Mutations in a minibinder against MsrB

The target was the peptide methionine sulfoxide reductase MsrB from Staphylococcus aureus.

Target sequence: MLKKDKSELTDIEYIVTQENGTEPPFMNEYWNHFAKGIYVDKISGKPLFTSEEKFHSECGWPSFSKALDDDEIIELVDKSFGMVRTEVRSEESNSHLGHVFNDGPKESGGLRYCINSAAIQFIPYEKLEELGYGDLISHFDK

Starting binder sequence: SREELIRRLRRLREIVQLIQRELVGAYREARREGDEEVASLVEETIDRVGVIHKSVYGALAKALR

Backbone model:
Amino acid sequence: MLKKDKSELTDIEYIVTQENGTEPPFMNEYWNHFAKGIYVDKISGKPLFTSEEKFHSECGWPSFSKALDDDEIIELVDKSFGMVRTEVRSEESNSHLGHVFNDGPKESGGLRYCINSAAIQFIPYEKLEELGYGDLISHFDK
Amino acid sequence: SREELIRRLRRLREIVQLIQRELVGAYREARREGDEEVASLVEETIDRVGVIHKSVYGALAKALR
């Protein structure tokens, strides 16, 4: 499983996950990454999103229409910057992930999970079995 | 004091994030207007501010750890 200790985090990963930071738009690993696979929590290795729900949003960060498992996502009110937004955190690691908005594709439920790349790690479809995520291979059959 | 340093770095993080939000908004609007020259200049500015953004995060991480 892909688990990390907090002492192993890069500076960007630490500020994003532990200090509620937002990494620079369009200057992050996955904003324009659409390979087949899953995105797991950087710290706990828990699956959070898949490539099947990833879409282009022009916001500069990875955007997903839904989470794999709603129980792995905590939603909190965020009133920072004079806005009211819904923060999303990982249940297992309590890492800041990003925010969820109601301006996503209507055909996919209307949600947009706008996620920091530094909070997640991509696992290619071809490596799911090898890395202990074989139970998620069938997700891509539908 | 170290407390004051951290407070200032956290404020700088907030400021740079606000600048980036405005830049992304301007970029999208320039694209909507079909103004490729302005869109290109804003995009270049996003990249340059991104470098500053990462530096602020690096400084803050070092101060906190």

All structures and binding effects here were computed, not measured, and only experiments could confirm them.

The first candidate carried Q17E+D47K+Y57I, and its predicted binding was much stronger than the starting binder's. Glu17 kept glutamine's hydrogen bond to the backbone of target Thr22 and added packing there. Ile57 stayed against target Ile12 and Ile15 but gave up tyrosine's bond to Thr22, while position 47 still only grazed target Met27. No single mutation could be credited, and all were carried forward in the template, the best design so far.

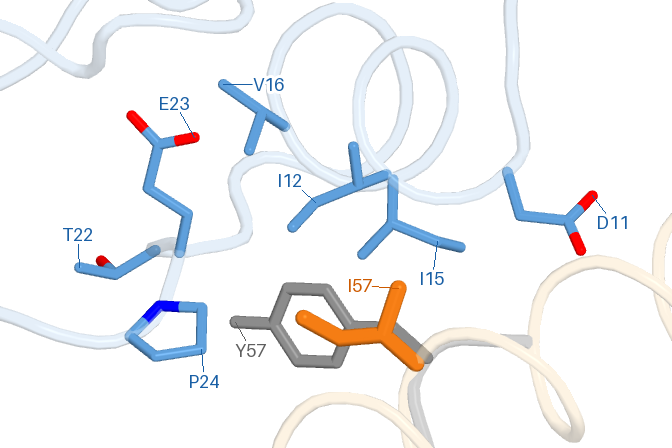
Y57I is shown near target Ile12, Ile15 and Thr22, with the old side chain gray, the new one orange and the target's residues blue. Here and below, any dashes link polar atoms that lie close in one sampled model; a bond that most other predictions lack is treated as absent in the text.

On that template, G50V+A61K was predicted to diminish binding greatly. Val50 pressed against target Pro24 and Met27, and Lys61 formed a salt bridge with target Asp11, but binder contacts with target Phe26 and Met83 disappeared. Larger side chains at these small positions may have shifted how the helices sat.

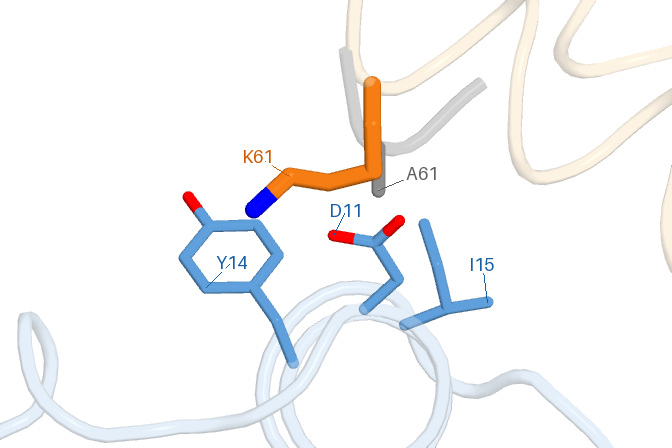
A61K is shown with target Asp11, Tyr14 and Ile15.

With E17L+R21V+K47W, predicted binding was much weaker. Leucine's side chain could not hydrogen-bond to target Thr22, and the short Val21 lost arginine's contacts with target Phe81 and Met83. These losses probably outweighed anything Trp47 gained by leaning on target Met27.

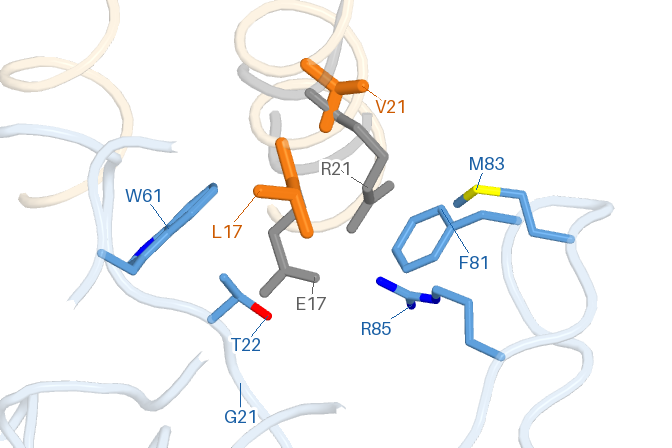
E17L+R21V is shown with target Thr22, Phe81, Met83 and Arg85.

G50A+I57Y left predicted binding essentially unchanged. Ala50 rested against target Pro24 and Met27, and Tyr57 recovered the hydrogen bond to the target's Thr22 backbone. A methyl group apparently fitted at position 50, but the added contacts brought no clear benefit, and the template stayed.

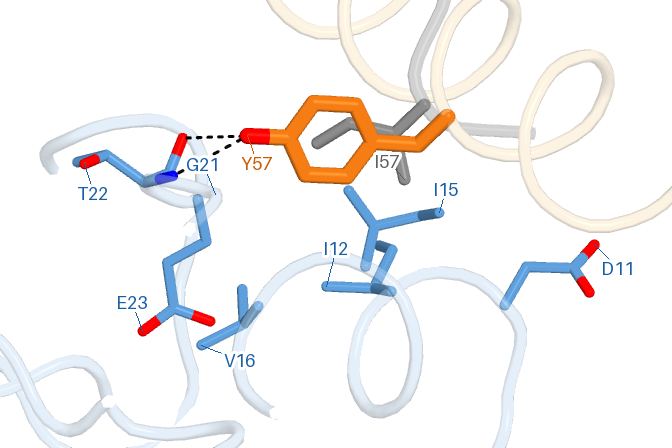
I57Y is shown with target Ile12, Ile15 and Thr22.

I57Y alone was predicted to be harmless, with no clear gain. Both side chains covered target Ile12 and Ile15, while tyrosine also reached Gly21 and bonded to Thr22. The shared hydrophobic contact seemed sufficient, making Y57I an unlikely source of the first candidate's advantage.

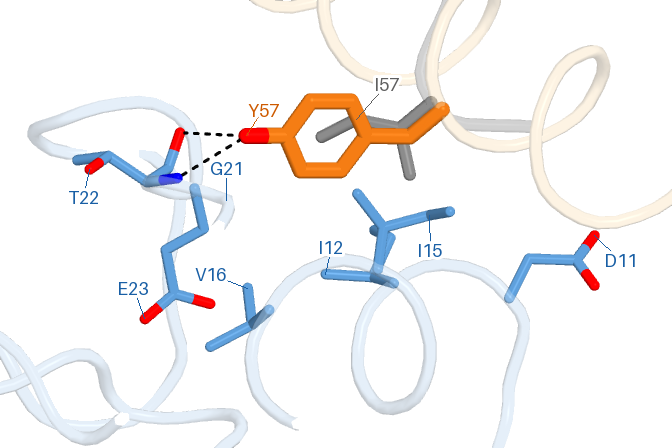
I57Y is shown beside target Ile12, Ile15, Gly21 and Thr22.

Next came K47I+V51F+R65M, and the modelled interaction got much weaker. Binder Arg65 had formed a salt bridge with target Asp11 and hydrogen bonds to the backbone of Lys6 and Leu9. Methionine kept only the contact with target Tyr14. Losing that polar network was a plausible cause, though Ile47 and Phe51, both now against target Met27, could also have contributed.

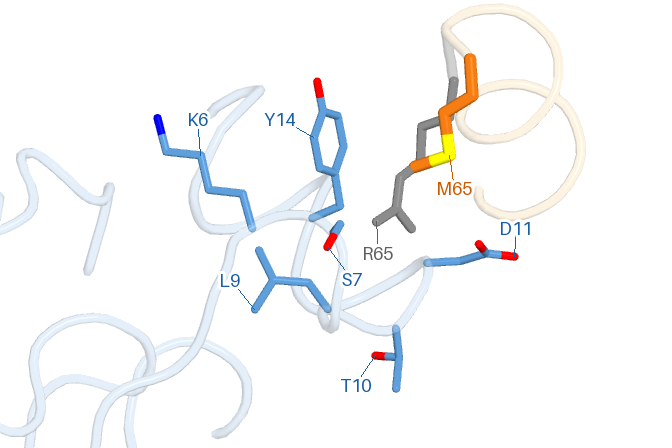
R65M is shown with target Lys6, Leu9, Asp11 and Tyr14.

The single mutation A61R was predicted to be harmful. Arginine gained a salt bridge with target Asp11 but lost alanine's contact with target Ile15, and binder His53 parted from target Glu23. Together with the earlier Lys61 candidate, this suggested that a compact fit mattered more here than a complementary charge.

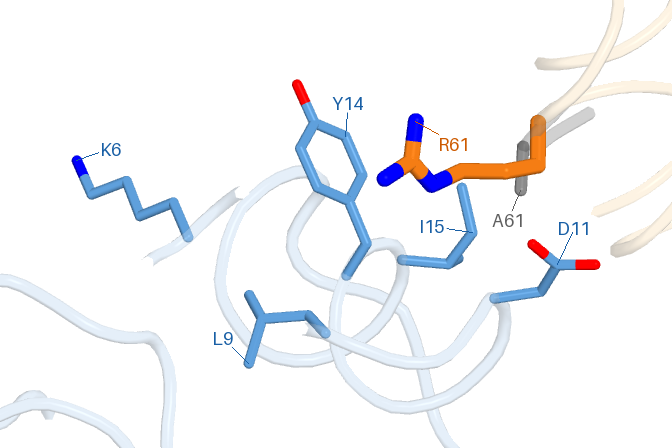
A61R is shown with target Asp11, Tyr14 and Ile15.

Predicted binding was reduced with E17N. Asparagine, one carbon shorter than glutamate, lost the backbone hydrogen bond to target Thr22 and scarcely reached that residue. Binder position 17 appeared to need length as well as polarity.

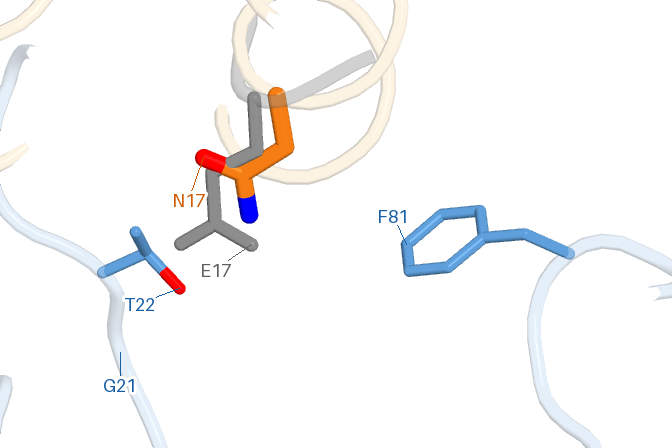
E17N is shown with target Gly21, Thr22 and Phe81.

For V38L+K47D+I57Y, predicted binding was about unchanged. Position 38 stayed clear of the target, position 47 merely brushed target Met27 with either charge, and Tyr57 again bonded to target Thr22. Because this candidate restored the starting residues at 47 and 57 without evident cost, Q17E probably explained the early gain, assuming Leu38 did little.

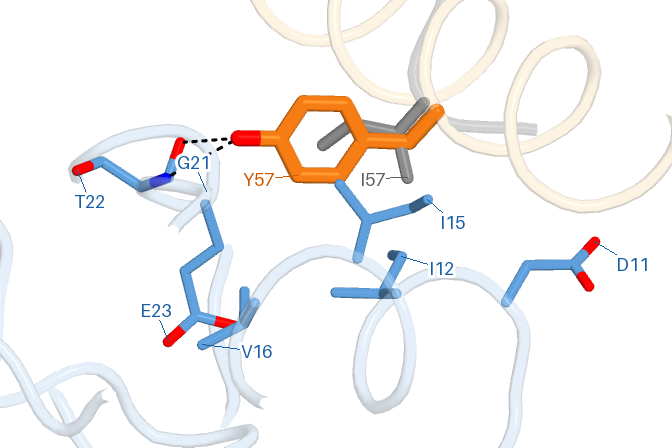
I57Y is shown among target Ile12, Ile15, Gly21 and Thr22.

E43M was predicted to boost binding. Glu43 had made no lasting contact with the target, whereas methionine lay against target Phe26. A flexible, nonpolar side chain suits an aromatic ring, and with no other contacts changing, this was the likely explanation. The candidate became the new template.

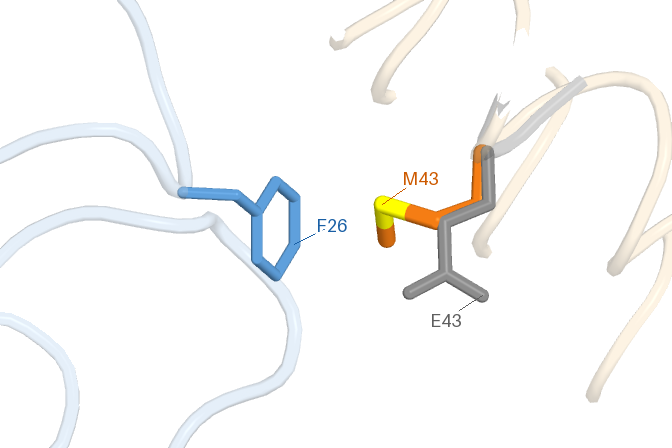
E43M is shown with target Phe26.

With E17S+R28D+R65T, predicted binding was greatly reduced. Ser17 lost the hydrogen bond to target Thr22, and Thr65 retained none of arginine's contacts. Asp28 gave up packing against target Glu58 and Cys59 and placed a negative charge near Glu58. Any of these changes could have contributed.

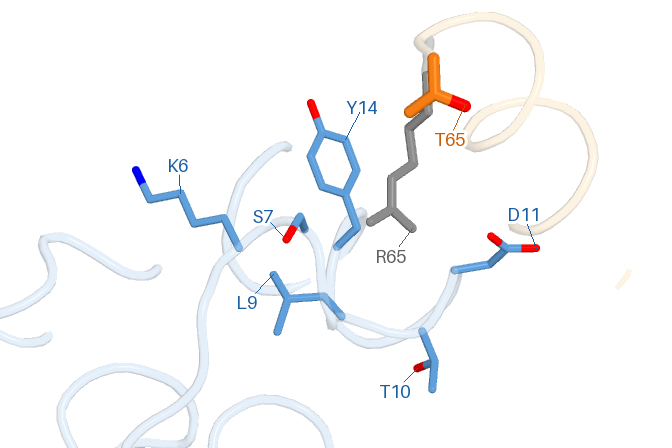
R65T is shown with target Lys6, Leu9, Asp11 and Tyr14.

Y27L was predicted to be harmless. Leucine sat against target Phe26 as tyrosine had, suggesting that binder position 27 needed hydrophobic surface but not necessarily a ring. With nothing clearly gained, the template kept Tyr27.

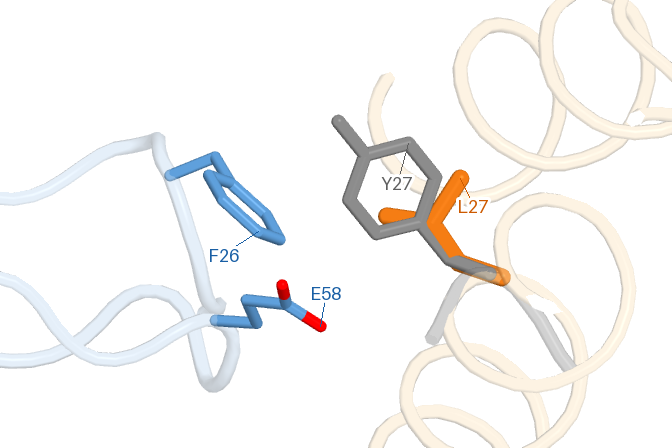
Y27L is shown with target Phe26 and Glu58.

The candidate with R28Y+V51F+I57T showed roughly unchanged predicted binding and was not carried forward. Tyr28 traded target Cys59 for Phe26 while staying against Glu58, Phe51 met target Met27, and Thr57 still covered target Ile12 and Ile15. The tolerance of Phe51 here hinted that it had not caused the earlier drop with K47I+V51F+R65M.

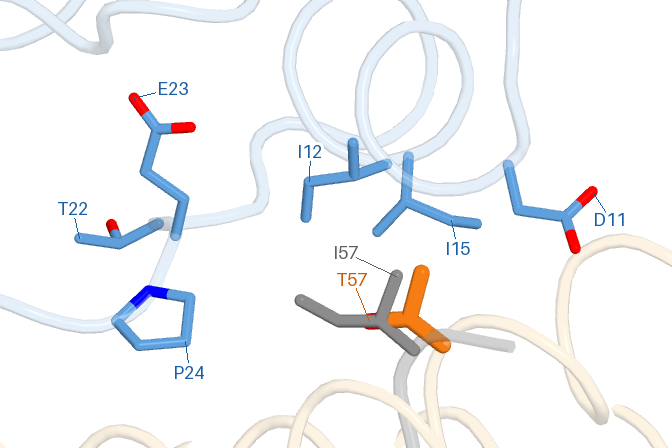
I57T is shown with target Asp11, Ile12 and Ile15.

After E14M+Y27K, the modelled interaction got weaker. Met14 touched target Phe81 as glutamate had, but Lys27 kept little of tyrosine's contact with target Phe26. Since leucine had served at position 27, losing hydrophobic cover there was the likelier cause, although neither mutation was tested alone.

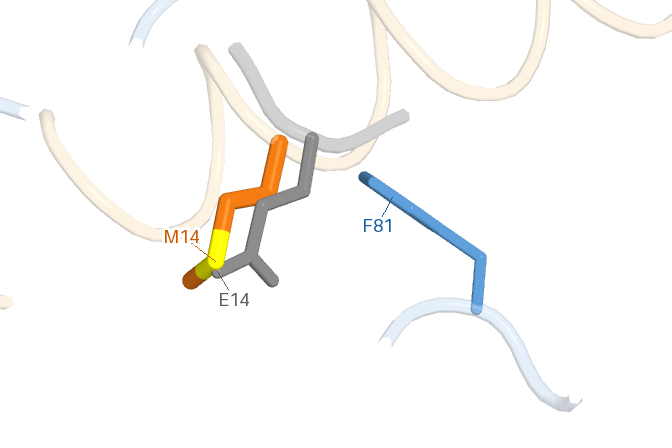
E14M is shown with target Phe81.

R21L+K54I was predicted to be helpful. Leu21 exchanged arginine's contact with target Met83 for one with Phe81, and Ile54 stayed on target Pro24 while leaving Met27. Binder Arg28 also gained a salt bridge with target Asp103. Nonpolar side chains plausibly suited the phenylalanine and proline rings better than charged ones, though their separate shares were unknown. Both entered the template.

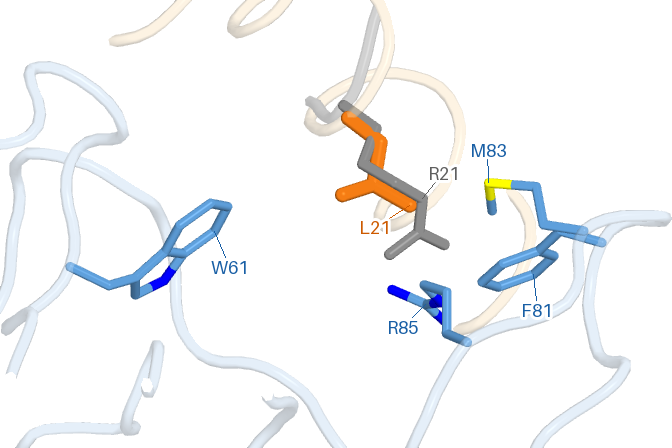
R21L is shown with target Trp61, Phe81, Met83 and Arg85.

R28Q left predicted binding about unchanged. Glutamine lost the salt bridge to target Asp103 and the packing against Cys59, but it hydrogen-bonded to the target's Glu58 backbone and removed a positive charge near target Arg112. These effects may have balanced, and the template kept Arg28.

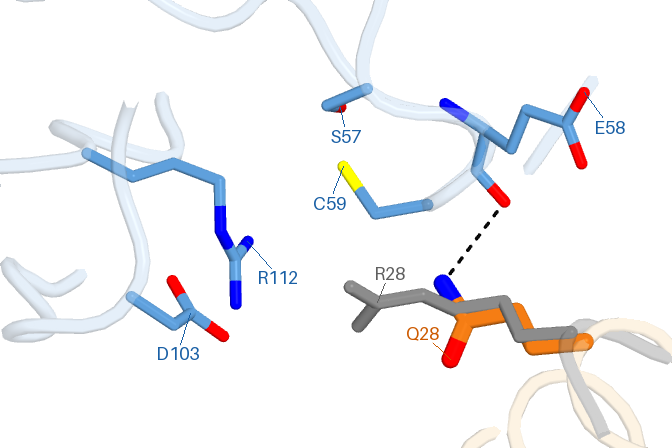
R28Q is shown with target Glu58, Cys59, Asp103 and Arg112.

The best design overall therefore carried Q17E+R21L+E43M+D47K+K54I+Y57I. Its predicted binding was much stronger than the starting binder's, and its interface was modelled with confidence.

Final binder sequence: SREELIRRLRRLREIVELIQLELVGAYREARREGDEEVASLVMETIKRVGVIHISVIGALAKALR

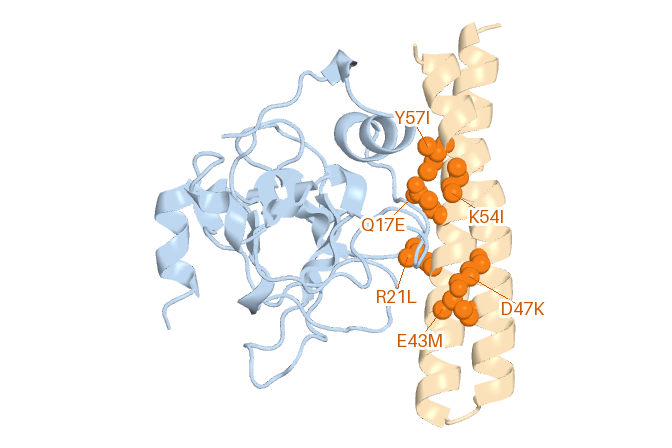
The whole final complex is shown with the target pale blue, the binder pale orange and the side chains that differ from the start as orange spheres.

Taken together, the predictions favored a long polar side chain, best of all glutamate, at binder position 17 to reach target Thr22. They also favored hydrophobic cover for the target's loops: methionine at 43 and tyrosine or leucine at 27 against Phe26 and, as a pair, leucine at 21 against Phe81 and isoleucine at 54 against Pro24. Along the target's helix, they favored alanine at binder position 61 beside Ile15, and probably arginine at 65 for its salt bridge with Asp11, although that arginine was only replaced alongside other mutations.

Binder position 57 was more forgiving, with every residue tried covering target Ile12 and Ile15, and position 28 accepted arginine, glutamine or, in one combination, tyrosine. The predictions argued against shortening binder residue 17 or placing a long basic residue at 61. Less certainly, because the mutations came in groups, they also discouraged lysine at 27, valine at 21 or 50, and an acidic residue at 28 facing target Glu58.